# Fitting a Minibinder to a DjlA N-Terminal Domain

The surface this binder covers is a patch of helices and short loops, where oily side chains lie among charged and polar ones. It belongs to a co-chaperone DjlA N-terminal domain-containing protein from unclassified Deltaproteobacteria. All structures and binding effects here are computed, and only experiments could confirm them.

Target sequence: MTDTEKLIYLSNLVIVARCDGETATSEVEVVTRACAEIGASNWTLQQALNQFGDPLPSLRALVRFSDRVRNLEDMIAICIADSELSPQEKKVIAKVAIDIGLSQDQTNQIISQVLAQR

Starting binder, a 67-residue minibinder: SRERREALIKYLKEIEEETGVDLTPYADELLKAMNPDRSLMYQKGIIYDAVLEGKSLEEIIEILKNQ

The two are predicted to dock like this:
Amino acid sequence: MTDTEKLIYLSNLVIVARCDGETATSEVEVVTRACAEIGASNWTLQQALNQFGDPLPSLRALVRFSDRVRNLEDMIAICIADSELSPQEKKVIAKVAIDIGLSQDQTNQIISQVLAQR
Amino acid sequence: SRERREALIKYLKEIEEETGVDLTPYADELLKAMNPDRSLMYQKGIIYDAVLEGKSLEEIIEILKNQ
Repeated sequence: MTDTEKLIYLSNLVIVARCDGETATSEVEVVTRACAEIGASNWTLQQALNQFGDPLPSLRALVRFSDRVRNLEDMIAICIADSELSPQEKKVIAKVAIDIGLSQDQTNQIISQVLAQR
Repeated sequence: SRERREALIKYLKEIEEETGVDLTPYADELLKAMNPDRSLMYQKGIIYDAVLEGKSLEEIIEILKNQ
């Protein structure tokens, strides 16, 4: 991933974390772990976290399929960090999965795997 | 597990349908290179991206080992 894509990656996660108005320490922890895993700088993390939230920007697609899948997995991890998936969160997850070309069964498998790992 | 192997074979067949590259004979070798703590879909994505980039089997295995 380029530095621009790393910012897009983390920005997508922050948008999901803020989409239902809840912000929790566990959600910030997921974003921080993702920052380290993709090799993003602390500066990039601060840029993503300091986004002005009203209206929230639209989610942006990453270039590689593997990066799109990993970003979706992290979005799910954020949604389940402190609660169960809300109907609003389910809609966001479903739309992202469709946009990257996943079937419903593939999406359900990813959700189950993330739940098993928490 | 056996379920992971069956799921990988399904994904390798999907990659073949789309790209013409048949990796199903190498499923066990690919599984050995994988990180069991990463999702199979993510690792299918690594294989798919590498096939599109023209990587050899050895290159794909090395990418999986170094993830």

The binder meets the target mainly through its third helix and the loop before it. Each mutant carries one or more swaps and is compared with the current lead, the best design up to that point.

## 1. S39E + M41E

Might the S39E + M41E mutant be expected to bind the target more poorly than the starting design?

Result: Yes, far poorer binding is expected.

The binder's loop residue Ser39 hydrogen-bonds to target Glu73 and rests against Gln113. Binder Met41, in the third helix, nestles among target Phe65, Val69, Leu102, Gln106 and Ile110. With two glutamates, no reliable bound arrangement emerges. One plausibly repels Glu73 while the other brings a charge into a mostly oily pocket, though their effects cannot be separated. The starting design remains the current lead.

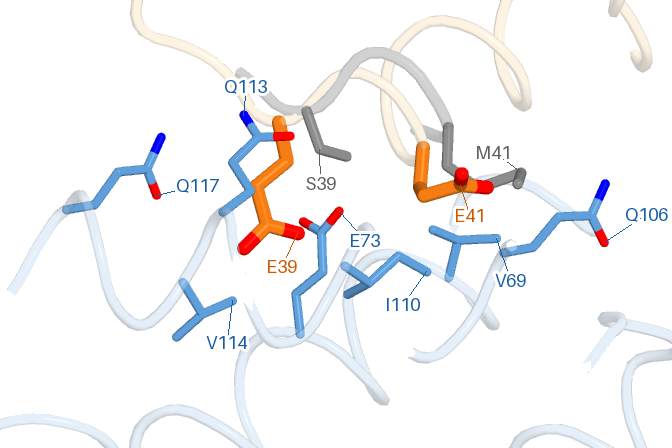
M41E and S39E laid onto the earlier design's pose, with old side chains gray, new ones orange, and target residues including Val69, Glu73, Ile110 and Gln113 blue. In every panel, a dashed line is a polar contact in that particular model; a bond that most other predictions lack is treated as absent in the text.

## 2. K44M

In predicted binding, is K44M an improvement or a regression over the current lead?

Result: An improvement is predicted.

Binder position 44 lies in the third helix, but neither lysine nor methionine keeps steady contact with the target, so the contacts leave the gain unexplained. An uncharged side chain may simply suit the neighborhood of target Phe65 better. K44M is carried forward.

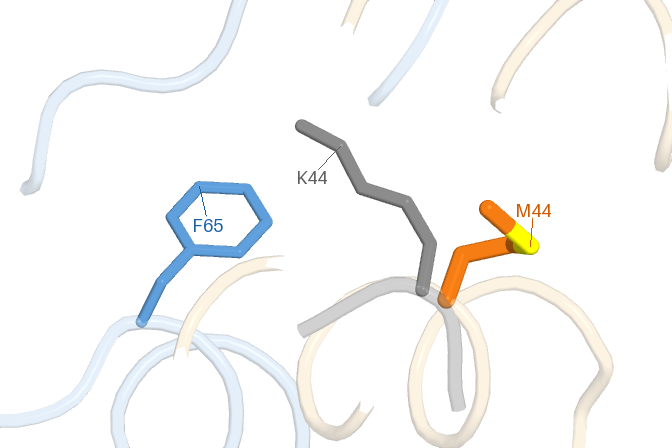
Close-up of K44M with target Phe65.

## 3. Y42F + Y48L

Is the Y42F + Y48L mutant likely to bind the target worse?

Result: No, it is predicted to bind better.

Both third-helix positions keep their partners. Binder Phe42 lies against target Ser66 and Arg70, and binder Leu48 against target Phe65, as the tyrosines did. Elsewhere, binder Ile46 gains contact with target Ser66, and binder Tyr11 loses a hydrogen bond to target Gln109.

Each swap removes a hydroxyl while keeping a hydrophobic side chain, which may make these spots easier to bury. Neither can be credited alone, and both join the current lead.

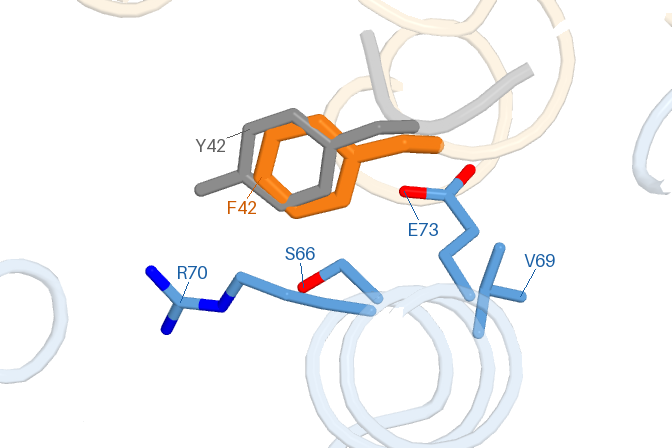
Close-up of Y42F with target Ser66, Val69, Arg70 and Glu73.

## 4. R4A

True or false: the R4A mutant is predicted to bind less tightly than the current lead.

Result: False; computed binding is roughly equal.

Binder Arg4, in the first helix, has no lasting contact with the target, and neither does alanine. Its length and charge appear to matter little here. The swap is not kept.

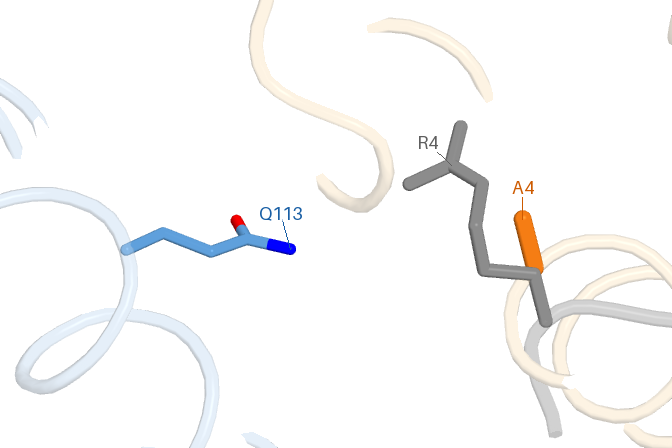
Close-up of R4A with target Gln113.

## 5. F42S

If the current lead acquires F42S, which way is binding expected to move?

Result: Sharply downward, by prediction.

The ring of binder Phe42 offers a broad face to target Ser66 and Arg70. Serine is small and polar, and the mutant finds no convincing placement on the target. The likely cause is the loss of that packing surface. Phe42 stays.

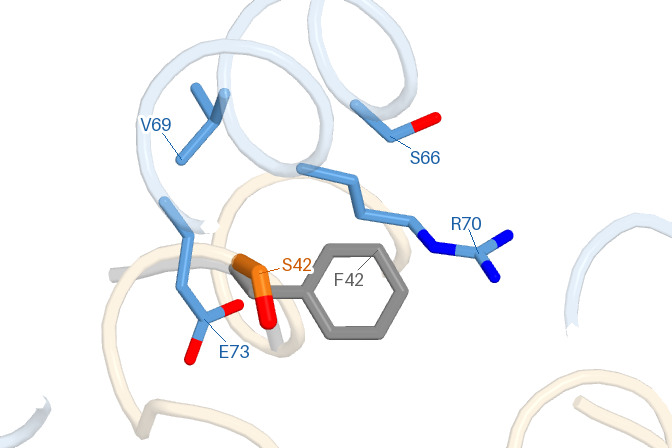
Close-up of F42S with target Ser66, Val69, Arg70 and Glu73.

## 6. R38V + F42Y

True or false: the R38V + F42Y mutant is expected to outperform the current lead in binding.

Result: False, it is expected to underperform.

Binder Arg38, in the loop, only grazes target Glu37 and Gln113, and valine grazes Gln113 alone. Binder Tyr42 meets target Ser66 and Arg70 just as phenylalanine does.

The restored hydroxyl could be unwelcome, which would fit mutant 3, or the binder could miss the arginine's attraction to Glu37. The pair cannot settle which, and both swaps are dropped.

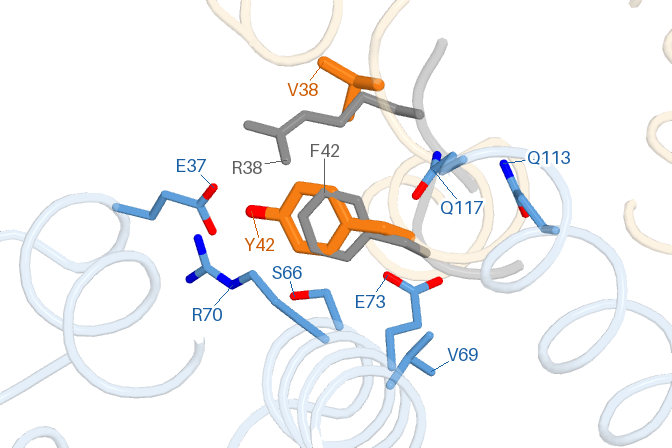
Close-up of F42Y and R38V with target residues including Glu37, Ser66, Arg70 and Gln113.

## 7. F42N

Might the F42N mutant be expected to bind more poorly?

Result: Yes, much poorer binding is expected.

Asparagine replaces the binder ring that covers target Ser66 and Arg70, and the modelled complex becomes unreliable. Although larger than serine and able to form hydrogen bonds, it fares similarly. Both tyrosine and phenylalanine support a complex, so position 42 seems to need a large, ring-like surface. The current lead stands.

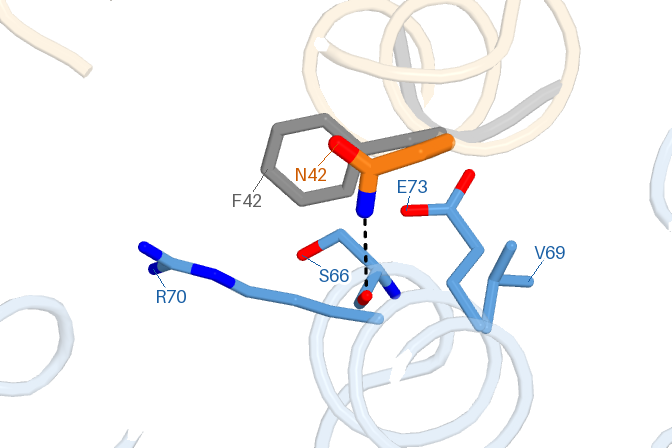
Close-up of F42N with target Ser66, Val69, Arg70 and Glu73.

## 8. Y11F

For predicted binding, is Y11F an improvement or a regression?

Result: It is computed to be an improvement.

Binder position 11, in the first helix, touches target Phe65 and Gln106 only lightly with either ring. The tyrosine's hydrogen bond to target Gln109 has been absent since mutant 3. Removing the hydroxyl may therefore spare a poorly satisfied polar group, though the unchanged contacts cannot confirm this. Y11F joins the current lead.

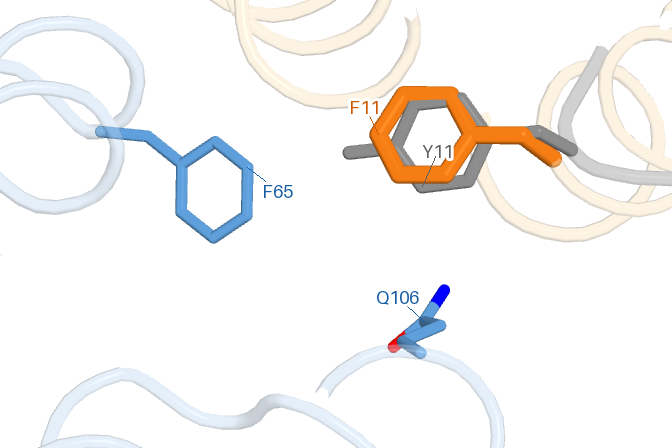
Close-up of Y11F with target Phe65 and Gln106.

## 9. S39A + D49E

Is the S39A + D49E mutant likely to bind worse?

Result: Yes, it is predicted to bind far worse.

Binder Asp49, in the third helix, presses against target Arg64 and forms a salt bridge with it. It also hydrogen-bonds to the backbone of Phe65 and Ser66 and to the Ser66 side chain. Glutamate keeps all of this and adds packing on Ser66. Binder Ala39 reaches target Glu73 through a backbone hydrogen bond, in place of serine's bond, and leans on Ile110.

Elsewhere, binder Asp37 gains a backbone hydrogen bond with target Gln117, and binder Arg38 settles against target Arg70 and Glu73. Binder Leu48, however, loses target Phe65.

The longer acid may nudge the helix out of place, but the serine swap could also be responsible. More contacts evidently need not mean a better prediction. Neither swap is kept.

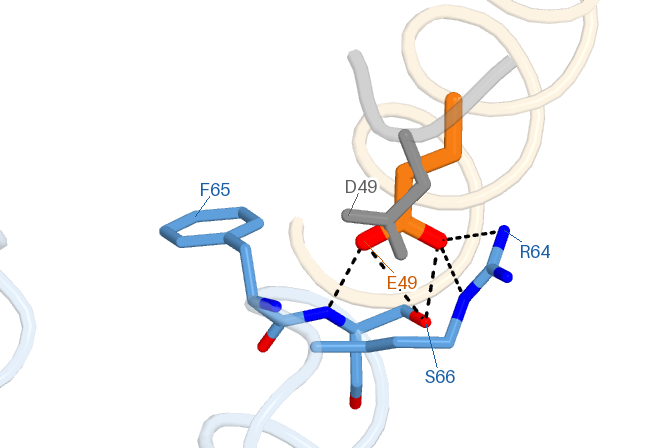
Close-up of D49E with target Arg64, Phe65 and Ser66.

## 10. S56T

True or false: the S56T mutant is predicted to bind less tightly than the current lead.

Result: False; the two predictions are about equal.

Binder Ser56 sits in a loop beyond the third helix and makes no steady target contact. Threonine makes none either, so its extra methyl group presumably goes unnoticed at the interface. Ser56 stays.

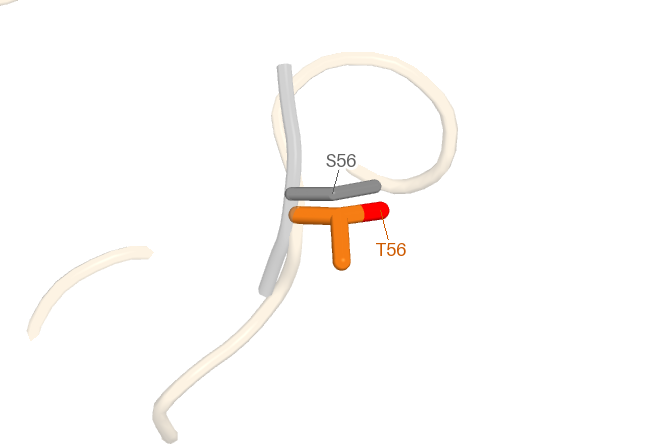
Close-up of S56T, with no target residue near enough to draw.

## 11. L52Q + S56T

If the current lead acquires L52Q + S56T, where is binding expected to go?

Result: Probably nowhere; the prediction stays flat.

Binder Leu52 belongs to the third helix but does not engage the target, and neither does the polar glutamine replacing it. Position 56 again stays clear. Even on the binding helix, a residue out of the target's reach can apparently change character at little cost. The current lead is unchanged.

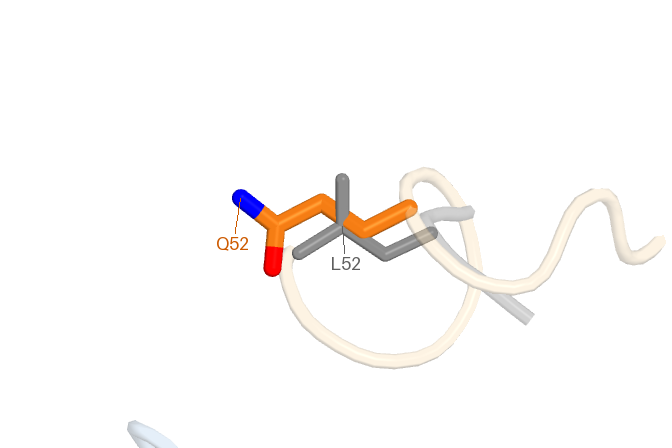
Close-up of L52Q, with no target residue close enough to show.

## 12. L48I

True or false: the L48I mutant is expected to outperform the current lead.

Result: False, its predicted binding is weaker.

Both leucine and isoleucine at binder position 48 rest on target Phe65. Isoleucine branches closer to the backbone, so it may fit that ring or its own helix less comfortably. The mutant also brings binder Arg38 near target Arg70, a pairing of like charges that could add to the cost. Leu48 stays.

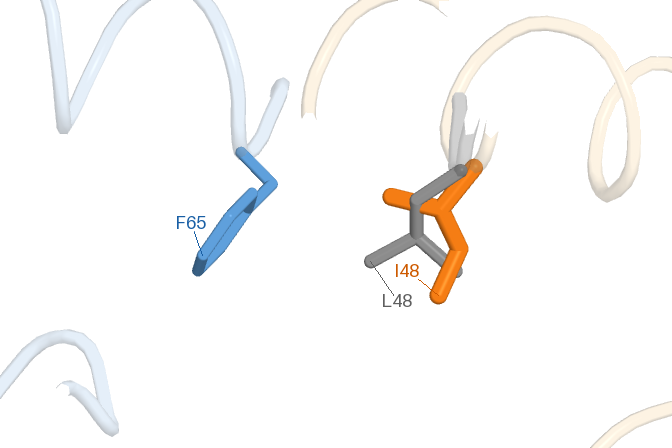
Close-up of L48I with target Phe65.

## 13. G45A + D49N

Might the G45A + D49N mutant be expected to bind more poorly?

Result: Yes, a large loss of binding is expected.

Binder Gly45, in the third helix, just brushes target Phe65 and Ser66, while binder Asp49 holds the salt bridge to target Arg64 and the neighboring hydrogen bonds. The mutant yields no trustworthy complex. Alanine may crowd a close approach, and asparagine lacks the charge a salt bridge needs. Either or both could be responsible, and neither is kept.

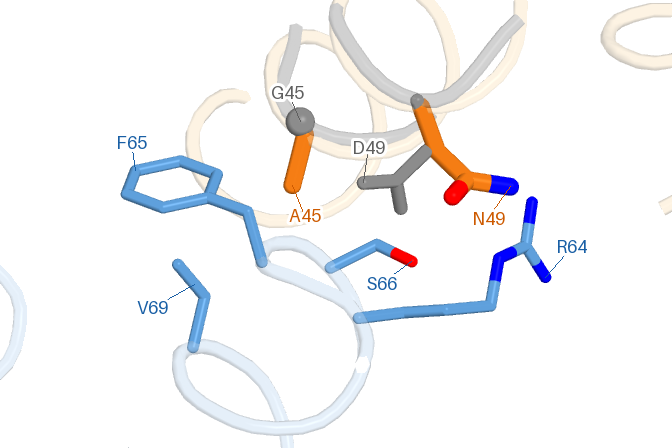
D49N and G45A laid onto the earlier design's pose, with target Arg64, Phe65, Ser66 and Val69.

## 14. D37A

In computed binding, is D37A an improvement or a regression?

Result: Neither; it is predicted to perform on par.

In the current lead, the binder's loop residue Asp37 has only glancing contact with target Gln117, and alanine does the same. The starting design's hydrogen bond here involved the backbone, which also suggests that the acidic side chain contributes little. The swap is not adopted.

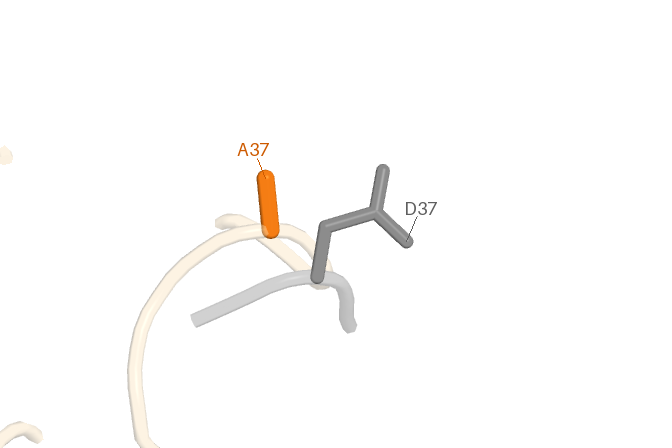
Close-up of D37A, with no target residue within drawing range.

## 15. M41K

Is the M41K mutant likely to bind worse?

Result: Yes, far worse binding is predicted.

Binder Met41 fills the pocket formed by target Phe65, Val69, Leu102, Gln106 and Ile110. Lysine is similarly long and flexible but ends in a charge, and no dependable binding mode appears. This swap stands alone, so the loss belongs to position 41. Taken with mutant 1, it suggests that the pocket resists charge of either sign. Met41 stays.

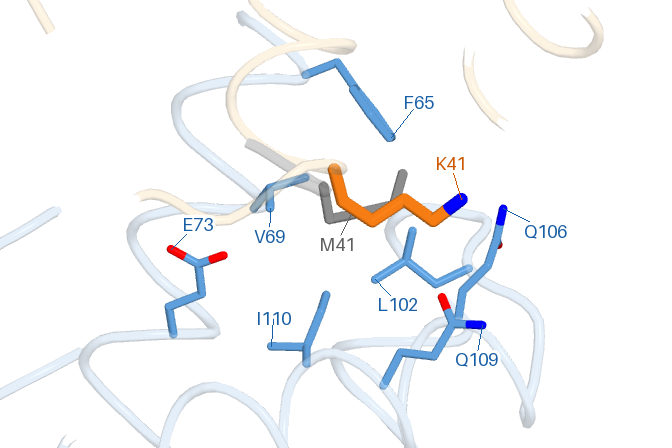
Close-up of M41K with target residues including Phe65, Val69, Leu102, Gln106 and Ile110.

## 16. F11L

True or false: the F11L mutant is predicted to bind less tightly than the current lead.

Result: True, and the predicted drop is large.

Binder Phe11 skims target Phe65 and Gln106, whereas leucine skims only Gln106. So small a contact change hardly explains the drop. The ring, shared by tyrosine and phenylalanine, may help support the binder's own helices beside the interface. Phe11 stays.

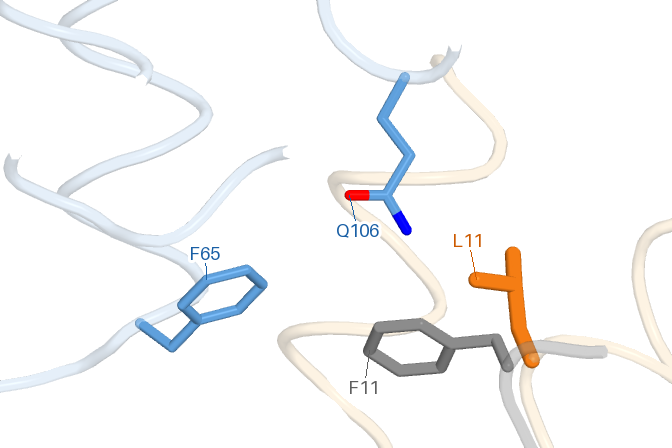
Close-up of F11L with target Phe65 and Gln106.

## What the target wants

The best design overall is mutant 8, carrying Y11F + Y42F + K44M + Y48L. Its modelled interface is confident, and it is predicted to bind far better than the starting design.

Final sequence: SRERREALIKFLKEIEEETGVDLTPYADELLKAMNPDRSLMFQMGIILDAVLEGKSLEEIIEILKNQ

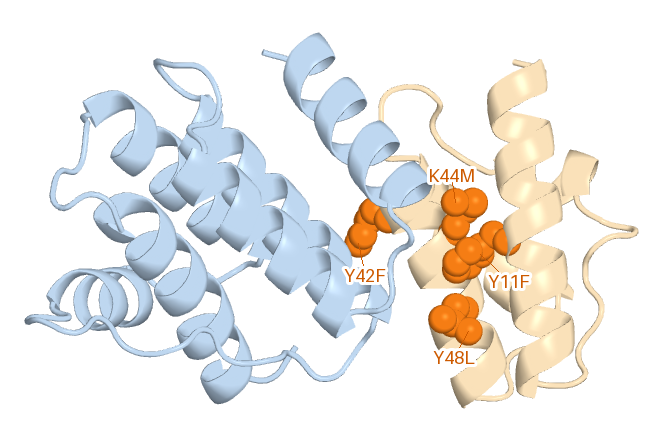
The whole final complex, with the target pale blue, the binder pale orange, and side chains that differ from the start as orange spheres.

The predictions favor a hydrophobic face on the binder's third helix. Met41 fills the pocket around target Val69, Leu102 and Ile110, Phe42 covers target Ser66 and Arg70, Ile46 meets target Ser66, and Leu48 rests on target Phe65. Just off this face, phenylalanine is favored at binder position 11 and methionine over lysine at 44.

Polar contacts frame that face. Binder Asp49 bridges to target Arg64 and hydrogen-bonds at Phe65 and Ser66, while binder Glu53, never varied, also pairs with Arg64. In the loop, binder Ser39 hydrogen-bonds to target Glu73, and binder Arg38 forms a salt bridge with target Glu37 in the final model. Keeping Arg38, Ser39, Gly45 and Asp49 is the cautious choice, although each was changed only alongside another swap.

On the binder, the predictions argue against a charge at 41, small polar side chains at 42, isoleucine at 48 and leucine at 11. They are largely indifferent to the swaps tried at 4, 37, 52 and 56.